The target was histidinol-phosphatase from Bacteroidota.

Target sequence: MVKFNFHTHTKYCDGSAKPQAYIDKAIELTFSAIGFSGHAPVPFSNEWSIKPEQLNNYCQEIKELKELYKNKIPIYLGLEIDFIPSITTRFELIKKQQQLDYHIGSVHFVKHPENKELWFIDGPEQGYIKGLSEIFKNEPQKAIETYYHQICEMVASEKPDIIGHFDKVKMHNRNRFFSEEESWYQRIIKETLKIIANSNSIVEVNTRGIYKKKTDTLFPDISILEQCYMLKIPITLSSDAHKPEELKNYFSETLDILKCVGFKHLTMLNGNNWEKVEIIRN

Starting minibinder sequence: DDDDDDDDFDINAFFEFFKGFGFRKYLKNNPEFRREFRAIARDYLETGDKKAFKASLRRLFRKYR

Predicted starting complex, target first:
């Protein structure tokens, strides 16, 4: 079975170990490739992204490790880049400046279209609830549609290689503030996926919600993966690892489910090209 | 018998037997089938129990064959 992971976090951001520990673990686990995708700096204070003064060190360390391990495992340099309209950096600019092999585009902050306040949807649950109440005035349909419209804008304007955890906004909702069965939710998902299907972006299948016990399903949900399959949207598999031990968490279970949906291939970076690889069991 | 079923079960061979005719057609065109499949998949993600997953899938396909 071909194993890889392009969504990893190290001590440079909110992960637990130095980059080399992830590489050594990937070799132990017989991975075909590994990518690093630390949280890119954002223009406001926080405790989870790579500090701006450390960005060059992060990139340089990965480049040195690529050379050191060149005959053992392909290593790719990337970033997970937040997309906040008019606030975060252009993806092509930071890709060129840091000579990235790839990028993951993610929406962690939903920008209110009128007052421009930022709703942080990933942090502690209390912050999610407070932001929904204070920023979006307890109007979940508007808040969630803004989240997906922001993904649409990211895809159109920044053209990420990988779209990170597509439906992350569901994590703290747990079907409490809105039901994922509601027709408006299904409609915005369908509209967003049509835009993605007409792009070159790859949808990440992310297992972290399962093994962190934050969700009972994948990012994105299985129903969304069924739509990705029908629309022929390419997918890739990751664990969003924050520890070396997490590099392949829930991969076996997820691959079984993806095969049932009908997927025959994942998408993996190979040199400069994103290529289809067969979902093969050993 | 679980042991006999698990030893013979190959999910790829299982779908080749039903390819195009059964599973994908029902997945695409049958909302009840999709809901049942997703429930089976969520249970699998929760438990990690591949034997139970295979057994539940077999029952699902028999129900809609």
């Amino acid at each position: 079975m071909v194993k890889f992971n392009f969504h990893t976090h190290t001590k440079y951001c909110d992960g637990s170990a130095k980059p080399q520990a992830y590489i050594d673990k990937a070799i132990e686990l017989t991975f075909s490739a590994i990518g690093f995708s630390g949280h890119a700096p954002v223009p406001f204070s926080n405790e989870w992204s790579i500090k701006p003064e450390q960005l060059n060190n992060y990139c340089q360390e990965i480049k040195e490790l690529k050379e050191l391990y060149k005959n053992k495992i392909p290593i790719y340099l990337g970033l997970e880049i937040d997309f906040i309209p008019s606030i975060t950096t252009r993806f092509e600019l930071i890709k060129k400046q840091q000579q990235l092999d790839y990028h993951i585009g993610s929406v962690h902050f939903v920008k209110h279209p009128e007052n421009k306040e930022l709703w942080f949807i990933d942090g502690p649950e209390q912050g999610y609830i407070k932001g929904l109440s204070e920023i979006f005035k307890n109007e979940p349909q508007k808040a969630i549609e803004t989240y997906y419209h922001q993904i649409c804008e990211m895809v159109a304007s920044e053209k990420p290689d990988i779209i990170g955890h597509f439906d992350k906004v569901k994590m703290h909702n747990r079907n409490r503030f809105f039901s994922e069965e509601e027709s408006w939710y299904q409609r915005i998902i369908k509209e967003t996926l049509k835009i993605i299907a007409n792009s070159n972006s790859i949808v990440e299948v992310n297992t972290r919600g399962i093994y962190k016990k934050k969700t009972d399903t994948l990012f994105p949900d299985i129903s969304i993966l069924e739509q990705c399959y029908m629309l022929k949207i390419p997918i890739t598999l990751s664990s969003d690892a924050h520890k070396p031990e997490e590099l392949k968490n829930y991969f076996s279970e997820t691959l079984d489910i993806l095969k049932c949906v009908g997927f025959k291939h994942l998408t993996m970076l190979n040199g400069n090209n994103w290529e289809k690889v067969e979902i093969i069991r050993n | 018998d679980d042991d006999d079923d698990d030893d013979d079960f190959d999910i790829n061979a299982f779908f080749e037997f039903f390819k195009g005719f059964g599973f994908r057609k029902y997945l695409k065109n049958n909302p009840e089938f999709r809901r049942e499949f997703r429930a089976i998949a969520r249970d699998y993600l929760e438990t990690g129990d591949k034997k139970a997953f295979k057994a539940s899938l077999r029952r699902l396909f028999r129900k809609y064959r």

All structures and outcomes described here were predicted by a model, and none was measured in an experiment.

## Variant 1: positions 12, 15 and 44

The binder variant carrying Asn12→Tyr, Phe15→Trp and Tyr44→Gln was predicted to bind far worse than the starting design, which remained the baseline. In helix 1, Asn12 had only grazed target Lys259, whereas Tyr12 lay against target Lys259, Ile279 and Arg281 and hydrogen-bonded to the Ile279 backbone. Trp15 gave up most of the packing that Phe15 had made with target Lys259 and Cys260. In helix 3, Gln44 kept the hydrogen bond to target Asp256 but no longer packed against it. Lost aromatic packing may have outweighed the gains, although no single change could be blamed.

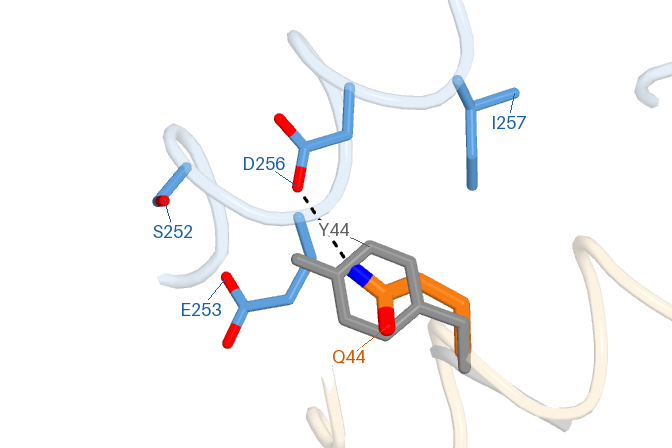
Tyr44→Gln beside target Ser252, Glu253, Asp256 and Ile257, with the old side chain gray, the new one orange and target residues blue. Only one of the repeated predictions is pictured each time, with dashes for its possible hydrogen bonds; the text goes by what most predictions agree on, which may be fewer bonds.

## Variant 2: positions 27, 42 and 45

As for Leu27→Gln, Arg42→Leu and Leu45→Met, the binder ended up with weaker predicted binding, and the changes were dropped. Leu27 in helix 2 had rested against target Glu226 and Val261, but the polar glutamine found no lasting partner. In helix 3, Leu42 touched target Thr217 in place of the arginine's salt bridges to Asp216 and Asp221, while Met45 kept the leucine's nonpolar partners. Binder Arg38 also moved its salt bridge from target Glu226 to Asp221. Either lost packing or altered charge pairing could have been responsible.

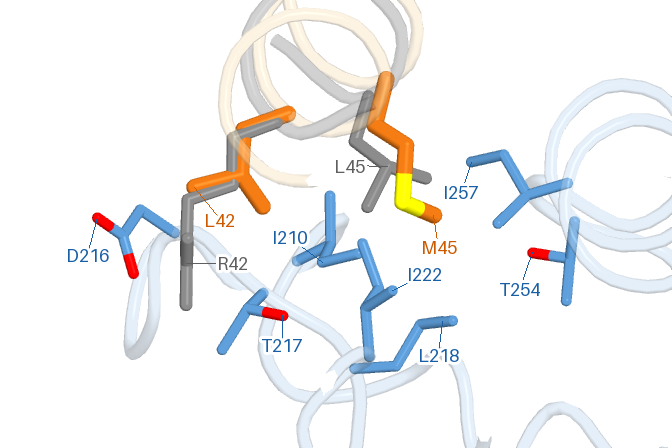
Leu45→Met and Arg42→Leu with target Ile210, Asp216, Thr217, Leu218 and Ile257.

## Variant 3: positions 28 and 38

The effect of Lys28→Gln and Arg38→Lys on predicted binding was detrimental, so the baseline stood. In helix 2, Gln28 preserved the contact with target Met230. In helix 3, Arg38 had lain along target Ile222 and Ser223 and formed a salt bridge with Glu226. Lys38 still touched Ile222 but paired with target Asp221, which lost its bridge to binder Arg42. Conserving the charge had not conserved the partner.

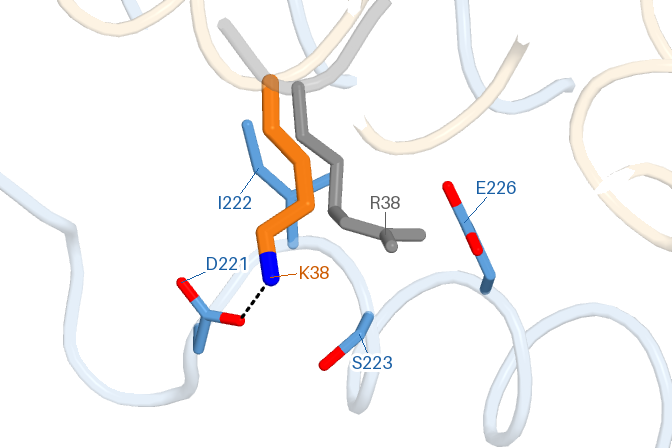
Arg38→Lys with target Asp221, Ile222, Ser223 and Glu226.

## Variant 4: position 28

The Lys28→Gln variant was predicted to bind about as well as the baseline and was not retained. This time the glutamine left target Met230 and only brushed Tyr229 and Val261, while binder Glu16 gained a salt bridge to target Lys264. Since this change was tolerated alone, Arg38→Lys was the likely cause of the loss in variant 3.

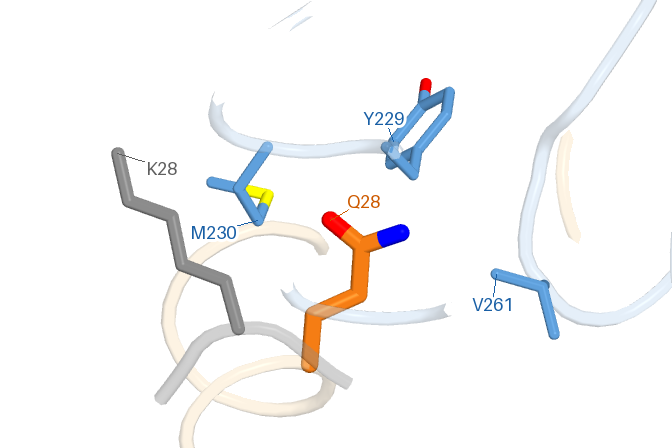
Lys28→Gln with target Tyr229, Met230 and Val261.

## Variant 5: position 42

With Arg42→Lys, the binder ended up binding about as well as before in the model, and the baseline was unchanged. The salt bridges to Asp216 and Asp221, both in a target loop, gave way to a contact with Thr217. Those bridges apparently contributed little, as is common where water competes for charged groups.

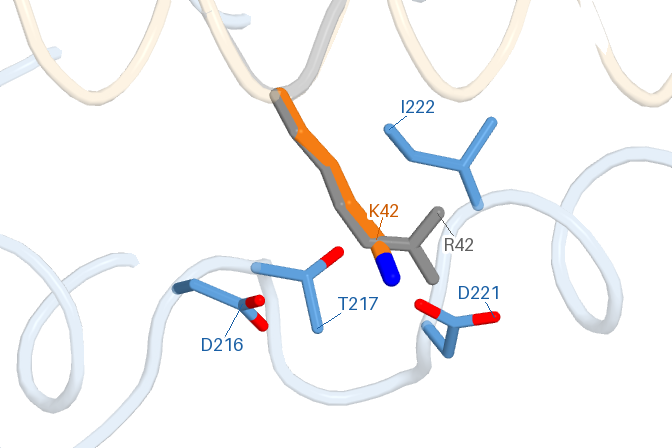
Arg42→Lys with target Asp216, Thr217, Asp221 and Ile222.

## Variant 6: positions 11 and 54

The effect of Ile11→Phe and Lys54→Ile on computed binding was favorable, and this variant became the baseline. Ile11 in helix 1 had touched only target Cys260, whereas the larger phenyl ring also reached Asp256 and Lys259. Position 54 in helix 4 made no stable target contact in either form, and binder Phe37 lost its contact with target Ile222. Broader packing by Phe11 was a plausible explanation, but an indirect contribution from Ile54 could not be excluded.

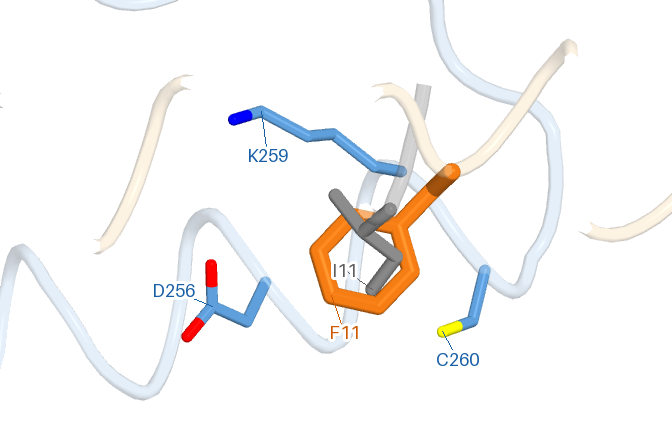
Ile11→Phe with target Asp256, Lys259 and Cys260.

## Variant 7: position 38

The Arg38→Lys variant was predicted to bind worse than the new baseline and was set aside. Lysine again left target Ser223 and Glu226 and paired with Asp221. Binder Arg34 also lost contact with target Glu226, and binder Phe37 with target Val261, although other packing appeared. Arginine's longer reach and broad guanidinium group probably let it lie across this target helix and engage Glu226 at the same time.

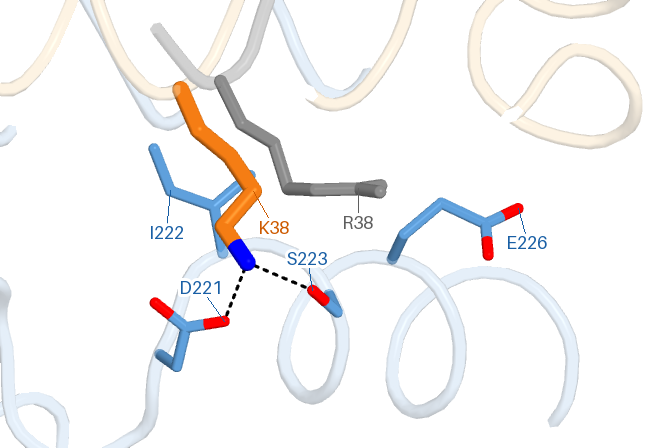
Arg38→Lys beside target Asp221, Ile222, Ser223 and Glu226.

## Variant 8: position 38

As for Arg38→Leu, predicted binding ended up far worse, and arginine was kept. Leucine touched target Ile222 but no longer reached Ser223 or Glu226, and it had no charge with which to form a salt bridge. Binder Leu27 and Phe37 both lost target Val261. Nonpolar packing alone appeared insufficient at this position.

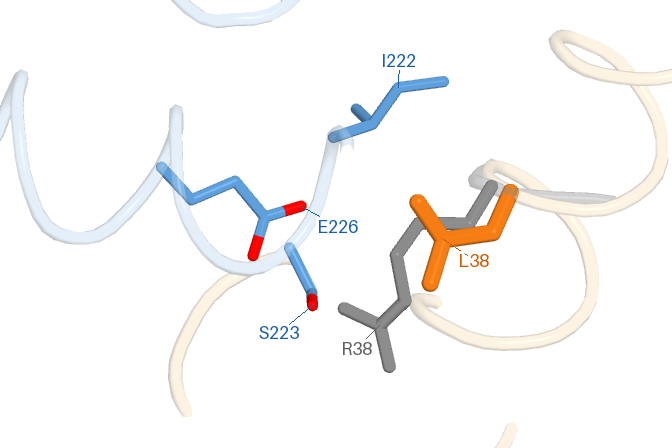
Arg38→Leu with target Ile222, Ser223 and Glu226.

## Variant 9: positions 19, 23 and 24

The combined effect of Lys19→Arg, Phe23→Trp and Arg24→Leu on modelled binding was favorable, and all three entered the baseline. Lys19 in helix 1 had lacked a steady partner, whereas Arg19 hydrogen-bonded to the backbone of target Lys259 and lay against Lys264 despite their like charges. In helix 2, Phe23 had packed against target Cys260, and Trp23, whose ring carries an NH donor, hydrogen-bonded to that residue's backbone. Leu24 kept the arginine's contact with target Gly262. The new backbone bonds offered a reasonable explanation, though no change was tested alone.

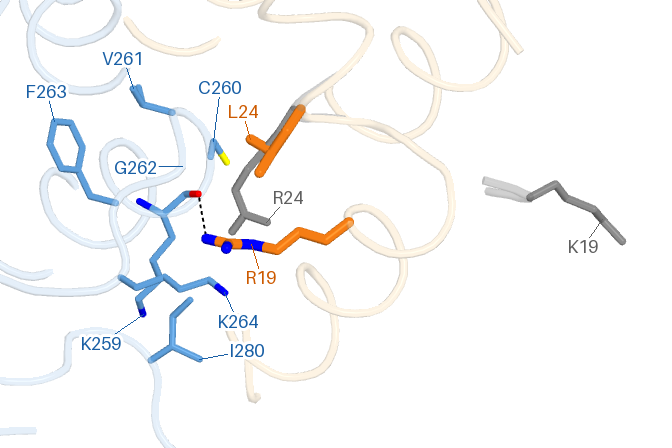
Arg24→Leu and Lys19→Arg with target Lys259 through Lys264 and Ile280.

## Variant 10: positions 38 and 53

The variant with Arg38→His and Phe53→Leu was predicted to bind far worse and was discarded. Histidine retained the packing against target Ile222, Ser223 and Glu226, but this mostly neutral side chain replaced the salt bridge with a hydrogen bond. In helix 4, Leu53 lost the phenylalanine's contact with target Cys260, and binder Phe11 lost Cys260 too. The penalty could have arisen at either site or both.

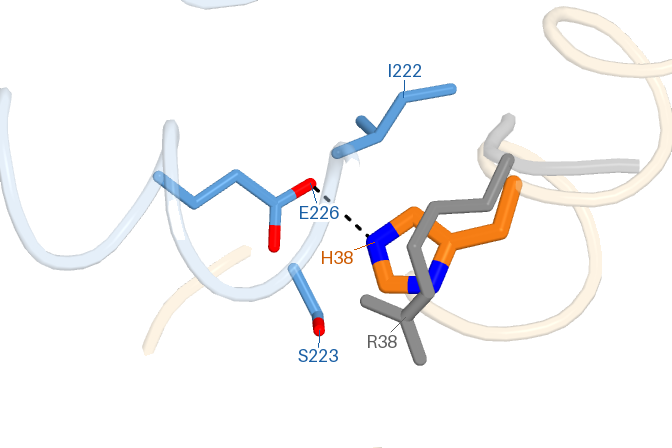
Arg38→His with target Ile222, Ser223 and Glu226.

## Variant 11: positions 19, 38 and 57

With Arg19→Val, Arg38→Ala and Leu57→Met, the binder ended up binding worse in the model, and the baseline held. The short Val19 and Ala38 side chains made no lasting target contacts, forfeiting the bond to the target Lys259 backbone and the bridge to Glu226. Met57 in helix 4 settled against target Cys260, which leucine had only skimmed, and binder Phe37 and Ala41 gained target Ile222. This added packing may have softened the loss.

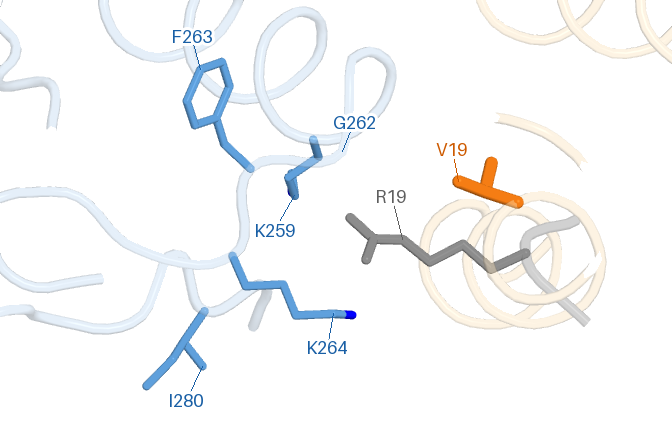
Arg19→Val with target Lys259, Gly262, Phe263, Lys264 and Ile280.

## Variant 12: positions 38 and 42

The effect of Arg38→Lys and Arg42→Thr on predicted binding was strongly detrimental, and neither was kept. Lys38 abandoned target Ile222, Ser223 and Glu226 for a salt bridge with Asp221. Thr42 touched target Asp216 but lost the bridge that Arg42 had made to Asp221. The earlier single changes made position 38 the more likely source of the damage.

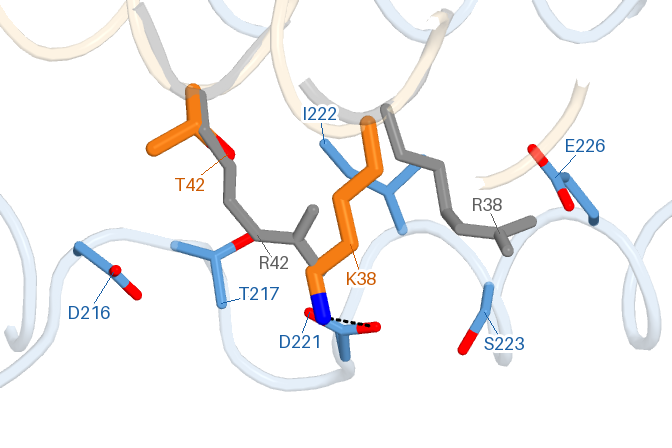
Arg38→Lys and Arg42→Thr with target Asp216, Asp221, Ile222, Ser223 and Glu226.

## Variant 13: position 38

The variant with Arg38→Lys alone was predicted to bind far worse than the baseline, which stayed in place. Lys38 again exchanged all of the arginine's contacts for a bridge to target Asp221. Binder Arg42 lost its own bridge to that residue, and binder Phe11 lost target Cys260. A large predicted loss therefore did not require the threonine of variant 12.

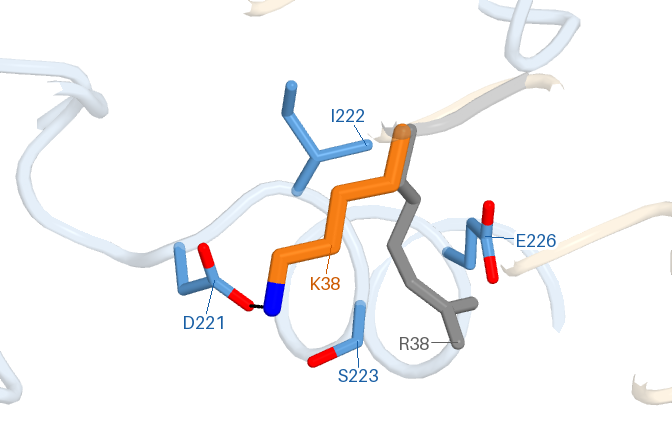
Arg38→Lys near target Asp221, Ile222, Ser223 and Glu226.

## Variant 14: position 15

As for Phe15→Val, the binder ended up with better predicted binding, and the change joined the baseline. This helix 1 position kept its contact with target Lys259 and gave up Cys260, so the contacts did not explain the gain. A smaller side chain may have eased crowding near binder Phe11 and Arg19, each about a helical turn away.

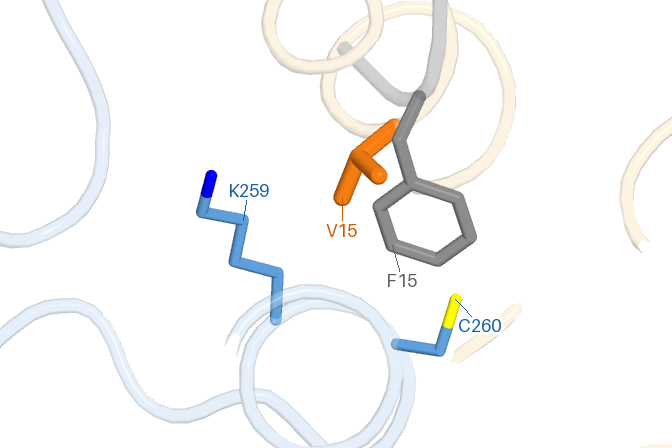
Phe15→Val with target Lys259 and Cys260.

## Variant 15: position 12

The effect of Asn12→His on computed binding was severely detrimental, and asparagine stayed. In this baseline, Asn12 hydrogen-bonded to target Lys259 and lay against Ile280. Histidine kept neither contact, binder Arg19 lost a hydrogen bond to the backbone of target Phe263, and binder Leu24 left target Gly262. The compact amide seemed to support a local network that the ring could not.

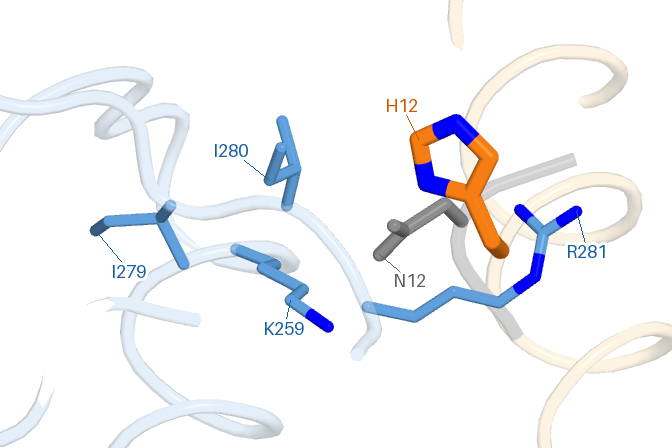
Asn12→His with target Lys259, Ile279, Ile280 and Arg281.

## Variant 16: positions 10, 17 and 35

The variant with Asp10→Glu, Phe17→Glu and Arg35→Lys was predicted to bind worse and was not adopted. Asp10, in a binder loop, had made only glancing contact with target Arg281, which Glu10 did not sustain. Positions 17 in helix 1 and 35 in helix 3 had no steady target partner before or after, so the contacts left the result unexplained. Replacing Phe17 with a charged residue might have disturbed the binder's own packing.

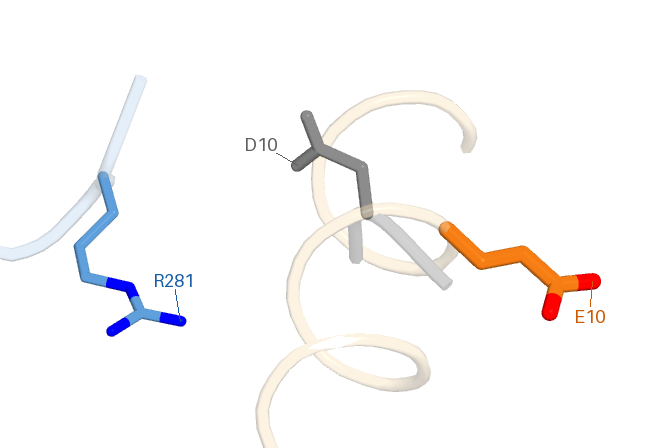
Asp10→Glu with target Arg281.

## The resulting design

Variant 14 was the best overall and was predicted to bind far better than the starting design, with a confidently modelled interface. It carried Ile11→Phe, Phe15→Val, Lys19→Arg, Phe23→Trp, Arg24→Leu and Lys54→Ile.

Final sequence: DDDDDDDDFDFNAFVEFFRGFGWLKYLKNNPEFRREFRAIARDYLETGDKKAFIASLRRLFRKYR

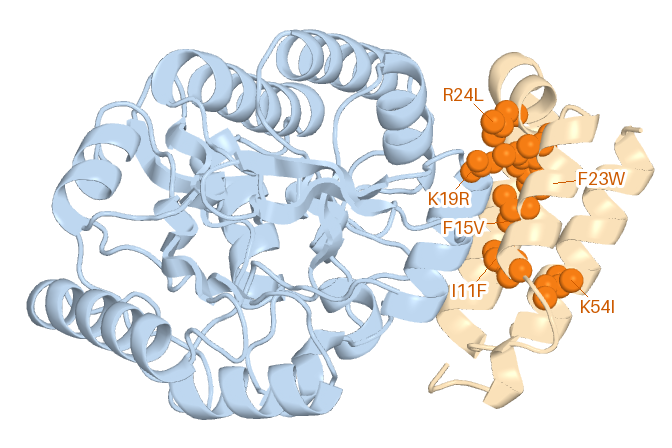
The final complex, with the target pale blue, the binder pale orange and side chains that differ from the start as orange spheres.

The predictions favored a binder that surrounded target Cys260 with the aromatic rings of Phe11, Trp23, Phe37 and Phe53, with a small valine nearby at position 15. Nonpolar packing continued through binder Leu27 against target Val261, and through Ala41, Tyr44 and Leu45 against target Ile257, although these rings and their neighbors were not tested individually.

Among polar contacts, the clearest preferences were for binder Arg38, paired with target Glu226, and binder Asn12, bonded to target Lys259. The favored design also directed hydrogen bond donors at positions 19 and 23 toward the target backbone, while Lys28→Gln and Arg42→Lys were each tolerated. The predictions argued against replacing Arg38, even with lysine, and against a ring at position 12. On the weaker evidence of combined changes, they also disfavored tryptophan at 15, leucine at 53 and polar replacements for Phe17, Leu27 and Tyr44.